Scientist: The target is the thiamine biosynthesis protein ThiS from Rhodopirellula sp.

Target sequence: MMGSPRAFFSTALDALHMPHLEFTSQLAQHVACPAHQTVTATTLNEALESMFSQFPALRNYVMQADGSLQQHVSIFIDGHMLPHGESLDVAVDDGSQIFVMQALAGG

Starting minibinder: QSVLSLAEEVDRFYLLAAKTIKNWAEEHGDAKKGQAALDALDEVREKGEVDPEELVEIAQDFLYNN

Computed backbone of the complex, before any changes:
Amino acid sequence: MMGSPRAFFSTALDALHMPHLEFTSQLAQHVACPAHQTVTATTLNEALESMFSQFPALRNYVMQADGSLQQHVSIFIDGHMLPHGESLDVAVDDGSQIFVMQALAGG
Amino acid sequence: QSVLSLAEEVDRFYLLAAKTIKNWAEEHGDAKKGQAALDALDEVREKGEVDPEELVEIAQDFLYNN
């Protein structure tokens, strides 16, 4: 089922989707963002954009200019690794665990 | 800014790596290979002083090779 239209009511009636975003401590310290945070989002793209709007420097570490993931960034959703080059419009559920890792420069 | 202890971070990324391997085993119906990979993951964690990325790399390499 593609996403429900919002013609009826806001997110409160669509059941809250509050995935948890987690970053390695080294990444979080480098960009000055929390190592973990819960956001309201129904897709990975929404979850990431919520973080990027709060912490703009995070966008440069996770995303290329064309909107794809950096080559050295891996994202896992509930223990499923997102293949590079795949769309970020992947559905996430309430309580989903989204892990974002970035290899350090020079590796 | 939230800062996790190394032990907490290792535990969280261990759980991610373990879940990744378990998901694979369930999807492929191969509990034996899955368990062997989990045992390898546990062995690395038991050594101590492991980076969280090392644990996830074990799971990533497992997926790549299987």
């Amino acid at each position: 089922m593609m996403g429900s239209p919002r013609a009826f009511f806001s997110t409160a009636l669509d059941a809250l989707h509050m995935p948890h975003l987690e970053f390695t401590s080294q990444l979080a310290q480098h960009v000055a963002c929390p190592a973990h945070q819960t956001v309201t989002a129904t897709t990975l793209n929404e979850a990431l954009e919520s973080m990027f709007s709060q912490f703009p420097a995070l966008r440069n570490y996770v995303m290329q200019a064309d909107g794809s993931l950096q080559q050295h960034v891996s994202i896992f959703i509930d223990g499923h690794m997102l293949p590079h080059g795949e769309s970020l419009d992947v559905a996430v559920d309430d309580g989903s665990q989204i892990f974002v890792m970035q290899a350090l420069a020079g590796g | 800014q939230s800062v996790l202890s190394l032990a907490e971070e290792v535990d969280r990324f261990y759980l991610l790596a373990a879940k990744t391997i378990k998901n694979w085993a369930e999807e492929h119906g191969d509990a034996k290979k899955g368990q062997a990979a989990l045992d390898a993951l546990d062995e690395v964690r038991e050594k101590g002083e492991v980076d969280p990325e090392e644990l996830v790399e074990i799971a990533q390499d497992f997926l790549y090779n299987n």

Colleague: All structures and outcomes here are computed predictions, with no experimental check.

Scientist: Leu16→Ile, Asp51→Lys and Leu63→Phe in the binder: keep or toss, binding-wise?

Colleague: Keep; predicted binding improves, and this becomes the working design. In the first helix, Ile16 retains leucine's packing against target Phe76 and Phe99 and adds Met101, so its branched shape may suit this hydrophobic patch. Phe63, in the third helix, takes over the contact with target Met81, while loop position 51 stays off the interface. No single mutation can claim the credit.

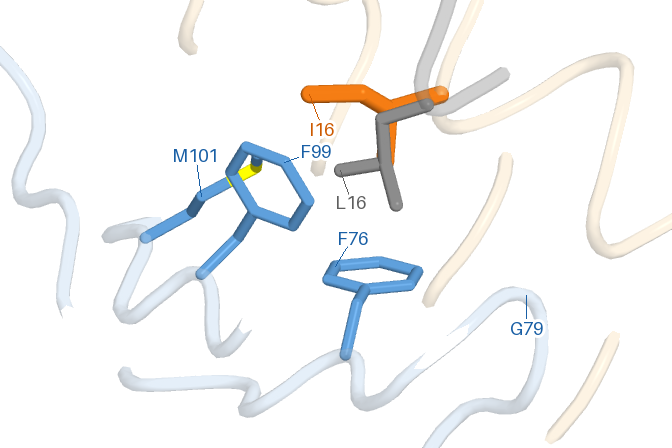
Leu16→Ile beside target Phe76, Gly79, Phe99 and Met101, with the old side chain gray, the new one orange and target residues blue. The close-ups each come from a single predicted structure, whose polar contacts are dashed; the discussion ignores those that don't recur across predictions.

Scientist: Judge the Lys19→Ala variant: does binding to the target drop?

Colleague: Yes, it drops in the prediction. Lys19, on the first helix, rests against target Gly79, which alanine only grazes. A longer side chain may be useful here, though that small contact need not be the reason.

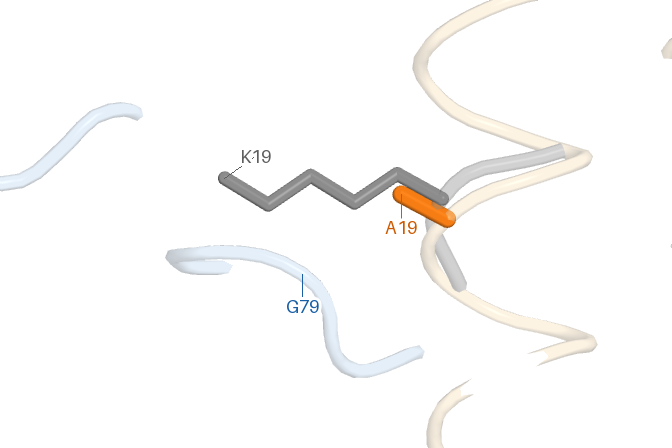
Lys19→Ala beside target Gly79.

Scientist: Do Glu53→Pro, Glu54→Gln and Gln60→Val strengthen binding?

Colleague: No, modelled binding gets weaker. All sit in the third helix. Glu53 hydrogen-bonds to target Gln102 and pairs backbone to backbone with Leu104; proline, which lacks a backbone NH, keeps neither bond. Val60 touches target Met81 but gives up glutamine's hydrogen bonds to Ser74 and the Gln71 backbone. Position 54 loses only a faint contact. The missing polar bonds are a plausible cause.

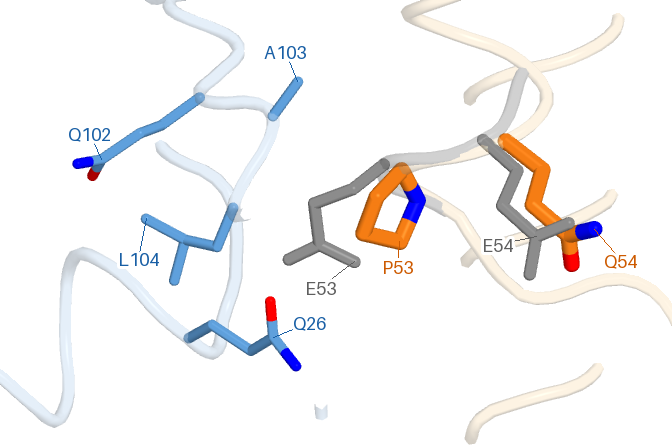
Glu53→Pro and Glu54→Gln near target Gln26, Gln102, Ala103 and Leu104.

Scientist: Ser2→Lys, Phe13→Arg and Glu57→Met: keep or toss?

Colleague: Toss; predicted binding worsens sharply, with no reliable placement of the binder. Ser2 and Glu57 only brush the target in the working design, whereas Phe13 lies against target Thr24 and Met101. A large charged group beside that methionine could be costly, but the mutations can't be separated.

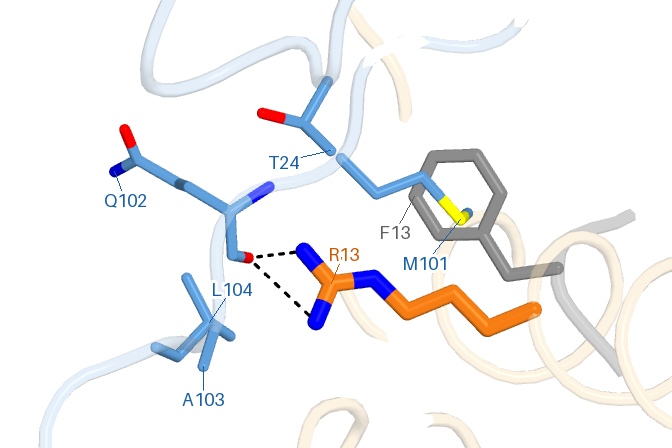
Phe13→Arg near target Thr24, Met101, Gln102, Ala103 and Leu104.

Scientist: Judge the variant with Glu9→Ile, Ile16→Gly and Glu57→Arg: does binding drop?

Colleague: Yes, it is predicted to drop steeply, and the docking becomes uncertain. Isoleucine cannot reproduce Glu9's hydrogen bonds to the side chain and backbone of target Ser25. Glycine removes the side chain covering the hydrophobic patch and tends to destabilize helices. Either might matter more than the change at peripheral position 57.

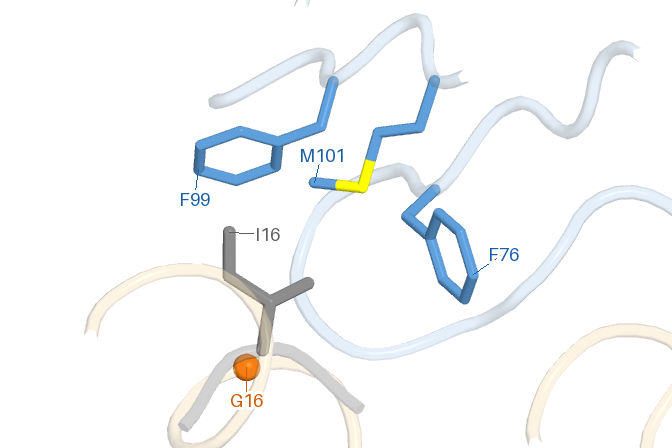
Ile16→Gly, overlaid on the earlier pose, with target Phe76, Phe99 and Met101.

Scientist: Do Glu27→Thr, Val56→Ile and Glu57→Val strengthen the binder's hold?

Colleague: No, computed binding weakens. The shorter Thr27, in the first helix, loses the hydrogen bond to target His80. Ile56 still meets target Met101 and Ala103 but trades Gln102 for Phe76, and position 57 remains marginal. The lost bond may contribute, as may adding beta-branched residues, which helices generally disfavor.

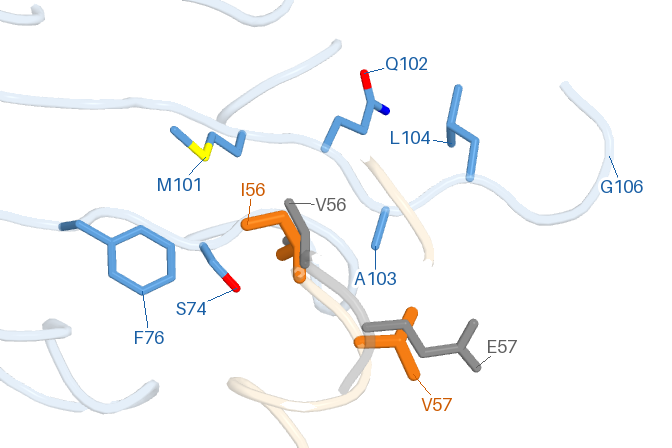
Val56→Ile and Glu57→Val near target Ser74, Phe76, Met101, Gln102, Ala103 and Leu104.

Scientist: Keep or toss Glu9→Thr, Val56→Gln, Glu57→Trp and Phe63→Ile?

Colleague: Toss; expected binding is much worse, and no convincing complex emerges. Threonine may be too short to reach target Ser25, and glutamine puts a polar group where valine fits against target Met101 and Ala103. Position 57 also gains bulk, and position 63 loses its ring beside target Met81. Which matters most is unclear.

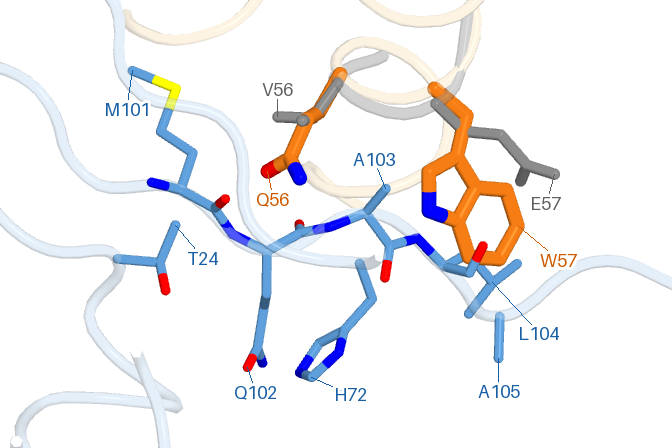
Val56→Gln and Glu57→Trp, overlaid on the earlier pose, near target Thr24, His72 and Met101 through Ala105.

Scientist: With Arg12→Gln, Ile16→Trp, Glu53→Leu and Glu57→Phe, does binding drop?

Colleague: Yes, heavily in the model, which cannot settle on a binding arrangement. Neutral glutamine cannot replace Arg12's salt bridge to target Glu22, and Leu53's side chain cannot hydrogen-bond to target Gln102. Tryptophan may also overfill the space Ile16 occupies. These remain suspects only, especially with position 57 changing too.

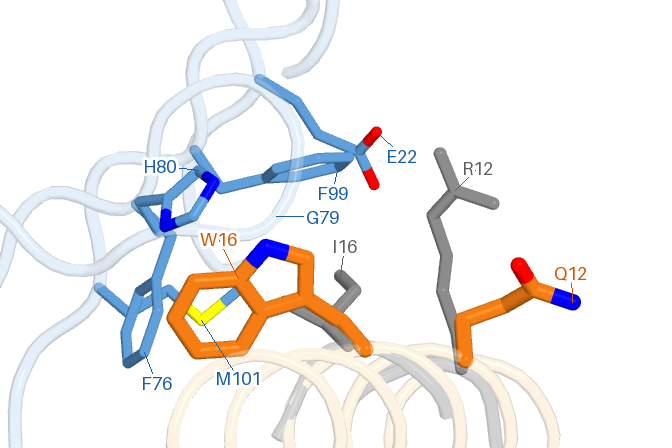
Ile16→Trp and Arg12→Gln, overlaid on the earlier pose, near target Glu22, Phe76, Gly79, His80, Phe99 and Met101.

Scientist: Do Val3→Phe, Ala7→Glu, Thr20→Ser and Val50→Pro strengthen binding?

Colleague: Yes, they strengthen predicted binding, and all carry into the working design. Val3, in the opening loop, has no lasting contact, but Phe3 reaches target Ser25, Ala28, Gln29 and Ala35. Binder Leu4 also gains a backbone hydrogen bond to target Ser25. Ser20 keeps target Phe76 and His80 while releasing Gly79, and positions 7 and 50 stay clear of the target. The ring's new foothold is an attractive explanation, though it isn't tested alone.

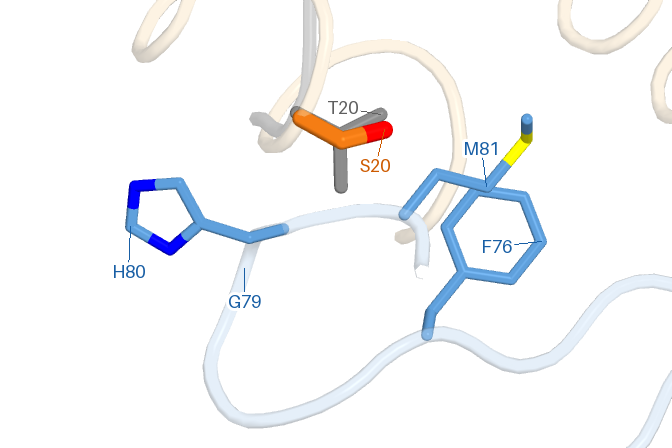
Thr20→Ser beside target Phe76, Gly79, His80 and Met81.

Scientist: Phe3→Lys, Lys19→Leu and Phe63→Gln: keep or toss?

Colleague: Toss; modelled binding worsens. Lys3 holds none of the ring's contacts, and binder Leu4's backbone bond disappears. Leu19 still rests on target Gly79, while Gln63 stays against target Met81 and adds a hydrogen bond to its backbone. That points toward the loosened opening loop, without proving it.

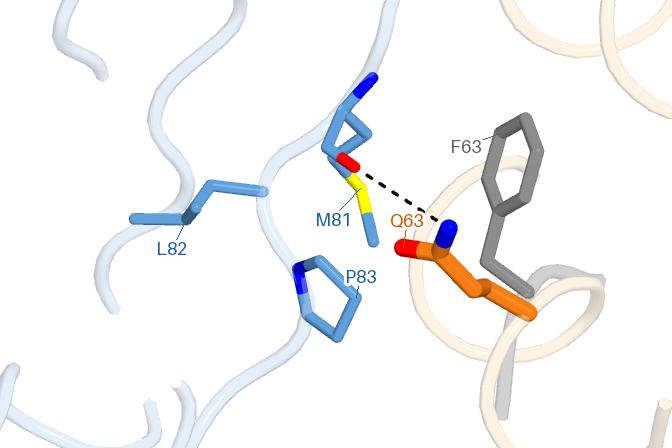
Phe63→Gln beside target Met81, Leu82 and Pro83.

Scientist: Judge Lys19→Ser: does binding drop?

Colleague: Yes, the prediction shows a drop. Like alanine, serine hardly reaches target Gly79. Binder Ser20 gains a hydrogen bond to that glycine's backbone but leaves target His80, and binder Leu4 loses its bond to target Ser25. Both short replacements at 19 fare worse than lysine.

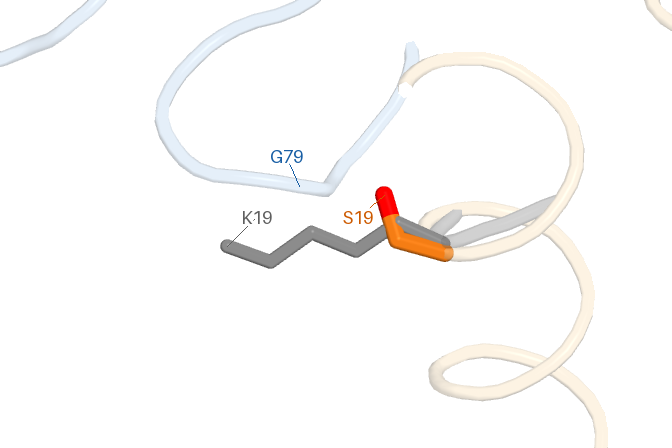
Lys19→Ser next to target Gly79.

Scientist: Does Val56→Met strengthen binding?

Colleague: No, computed binding stays about the same, so valine remains. Methionine keeps target Met101 and Ala103 and exchanges Gln102 for Ser74, while binder Glu53 loses its packing on target Ala103 and Leu104. The flexible chain seems to be accommodated, with gains and losses perhaps cancelling.

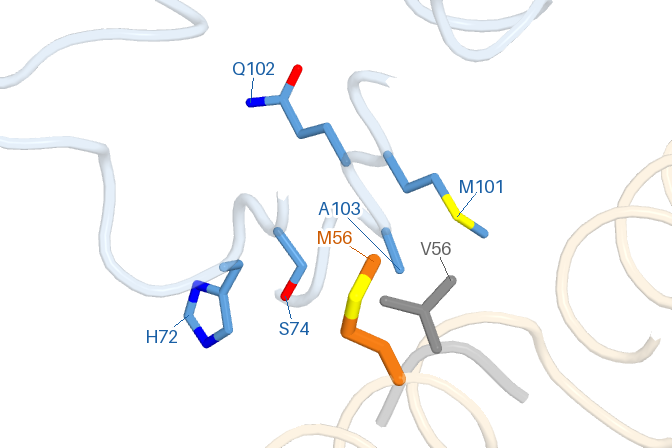
Val56→Met among target His72, Ser74, Met101, Gln102 and Ala103.

Scientist: Arg12→Trp, Ile16→Thr and Glu53→Val: keep or toss?

Colleague: Toss; predicted binding falls a long way, leaving no trustworthy pose. Tryptophan cannot form Arg12's salt bridge to target Glu22, threonine brings a hydroxyl into the hydrophobic patch, and valine shortens the side chain lying along target Gln102 to Leu104. Any of these could contribute.

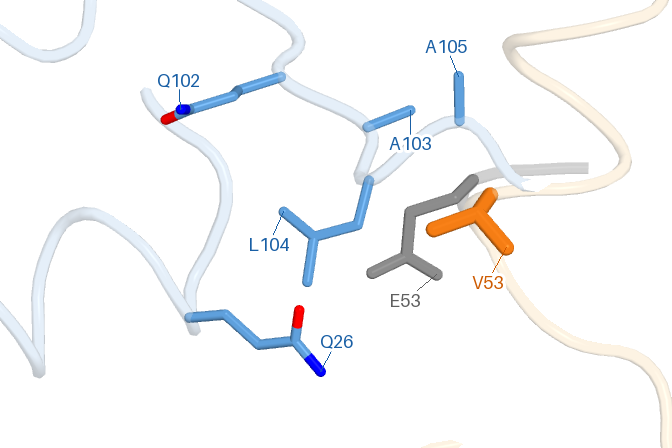
Glu53→Val near target Gln26 and Gln102 through Ala105.

Scientist: Judge the Phe13→Ser variant: does binding drop?

Colleague: No, it climbs in the prediction, and Ser13 joins the working design. Phenylalanine packs against target Thr24 and Met101, whereas serine just skims Met101. Meanwhile binder Glu9 picks up target Thr24, and binder Glu57 settles against target Leu104. Removing bulk may let the neighbors sit better, so a residue can touch the target without being the best choice there.

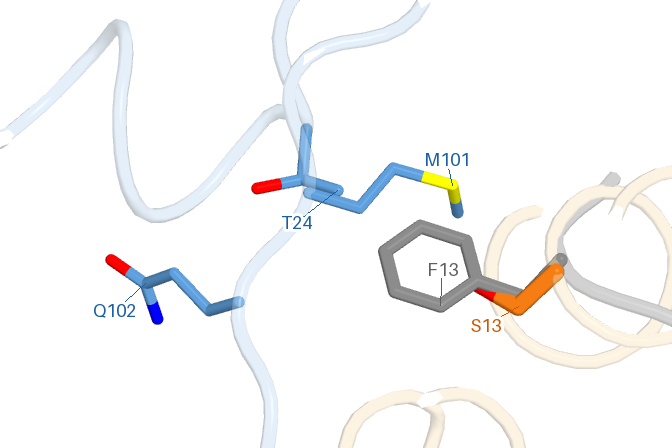
Phe13→Ser beside target Thr24, Met101 and Gln102.

Scientist: Does Ser20→Asn strengthen binding?

Colleague: No, modelled binding gets far weaker, and the binder docks differently. Ser20 sits against target Phe76, but Asn20 hydrogen-bonds to the backbone of target Gln102 instead. Serine and threonine both fit the original arrangement, so the longer amide may be too much for that space.

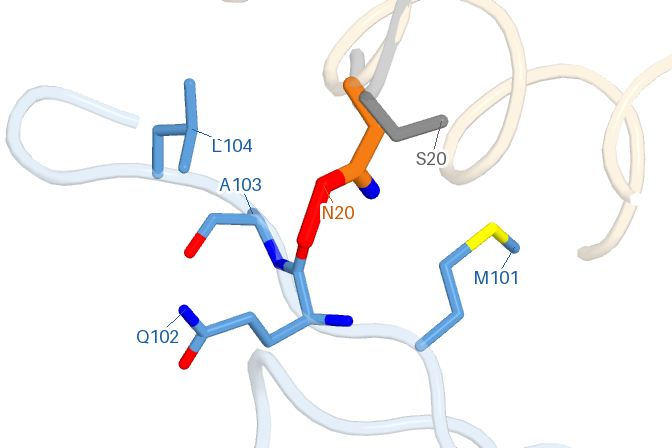
Ser20→Asn, with the old binder overlaid on the new pose, near target Met101 through Leu104.

Scientist: Ile16→Arg, Ser20→His, Glu53→Lys and Phe63→Ile: keep or toss?

Colleague: Toss; expected binding worsens greatly, with no dependable docking. Arginine brings charge to the hydrophobic patch, histidine adds bulk beside target Phe76, Lys53 reverses a charge near target Gln102, and Ile63 removes the ring at target Met81. Several likely liabilities arrive together.

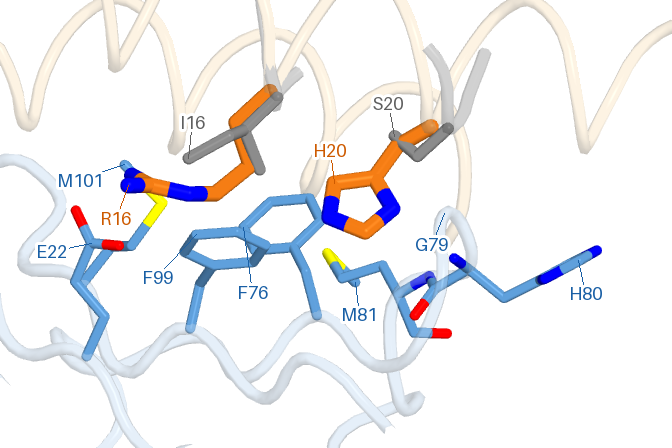
Ile16→Arg and Ser20→His, overlaid on the earlier pose, near target Glu22, Phe76, Gly79, His80, Met81, Phe99 and Met101.

Scientist: Judge Lys19→Gln: does binding drop?

Colleague: No, predicted binding holds about steady, and lysine stays. Glutamine makes only a glancing contact with target Gly79, just as alanine and serine do, so that contact doesn't explain the differences. Side-chain length may count for more than positive charge here.

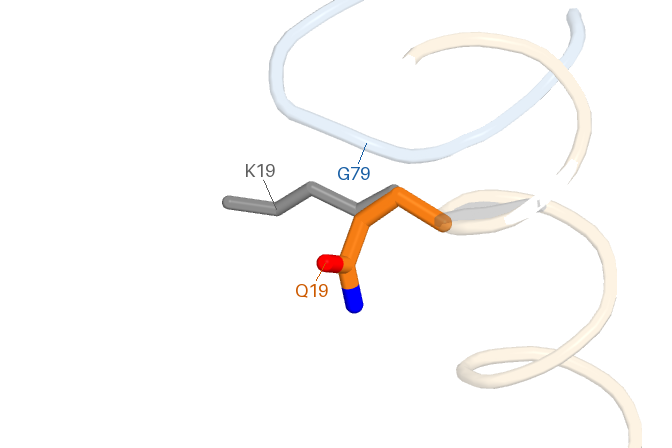
Lys19→Gln alongside target Gly79.

Scientist: Does Val56→Leu strengthen binding?

Colleague: No, computed binding is much weaker. Leucine keeps target Met101 and Gln102 but loses Ala103. Binder Glu53 also stops packing on target Gln102, and binder Glu54 and Glu57 come away from target Leu104. Since methionine is tolerated in the preceding working design, size alone is an unlikely cause; leucine's forked end may nudge the helix off this stretch.

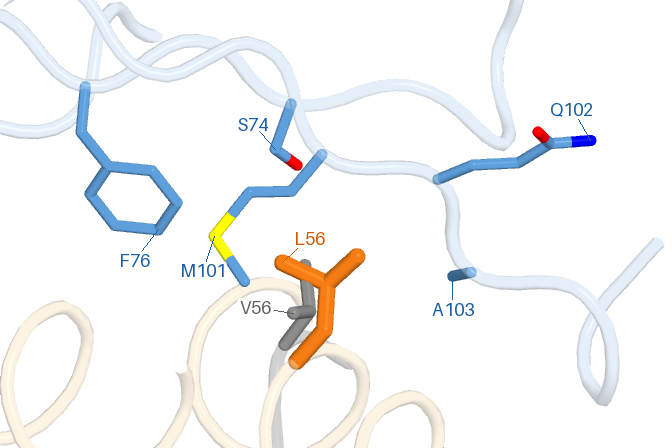
Val56→Leu among target Ser74, Phe76, Met101, Gln102 and Ala103.

Scientist: Glu57→Leu: keep or toss?

Colleague: Either. Predicted binding is essentially unaffected, and glutamate stays. Leucine keeps the contact with target Leu104 but not Gly107, and binder Glu54 loses its contact with that same Leu104. This edge position appears to accept either a charged or a hydrophobic side chain.

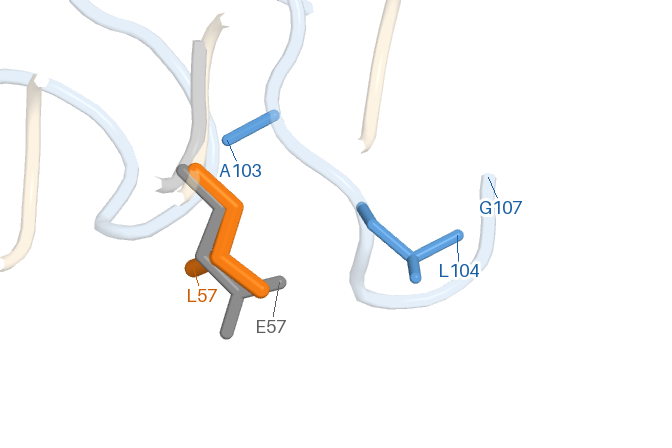
Glu57→Leu near target Ala103, Leu104 and Gly107.

Scientist: Which design comes out best overall?

Colleague: The one carrying Val3→Phe, Ala7→Glu, Phe13→Ser, Leu16→Ile, Thr20→Ser, Val50→Pro, Asp51→Lys and Leu63→Phe. It is predicted to bind far better than the start, with a confidently modelled interface.

Final sequence: QSFLSLEEEVDRSYLIAAKSIKNWAEEHGDAKKGQAALDALDEVREKGEPKPEELVEIAQDFFYNN

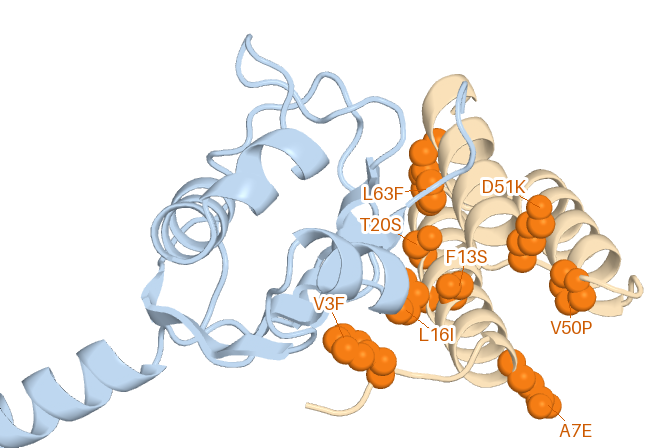
The final complex, with the target pale blue, the binder pale orange and side chains that differ from the start as orange spheres.

Scientist: What does this target want from a binder?

Colleague: The predictions favor a medium-sized hydrophobic residue, Ile16, on target Phe76, Phe99 and Met101, flanked by small residues at binder positions 13 and 20. Val56 suits target Met101 to Ala103, with methionine a workable alternative. Aromatic rings belong to the preferred design at both ends: Phe3 near target Ala28 and Ala35, and Phe63 on target Met81.

Around that core, the favored designs keep polar partners: binder Glu9 with target Ser25, Arg12 with target Glu22, Asn23 and Glu27 with target Gly79 and His80, Glu53 along target Gln102 to Leu104, and Gln60 with target Gln71 and Ser74. None is tested alone, so their individual worth is uncertain. Position 19 does best with lysine or glutamine, and 57 has some latitude.

The clearest things to avoid are asparagine at 20, leucine at 56, and alanine or serine at 19. On weaker evidence from combined mutations, the predictions also disfavor proline at 53 and glycine, tryptophan, or polar and charged side chains at 16.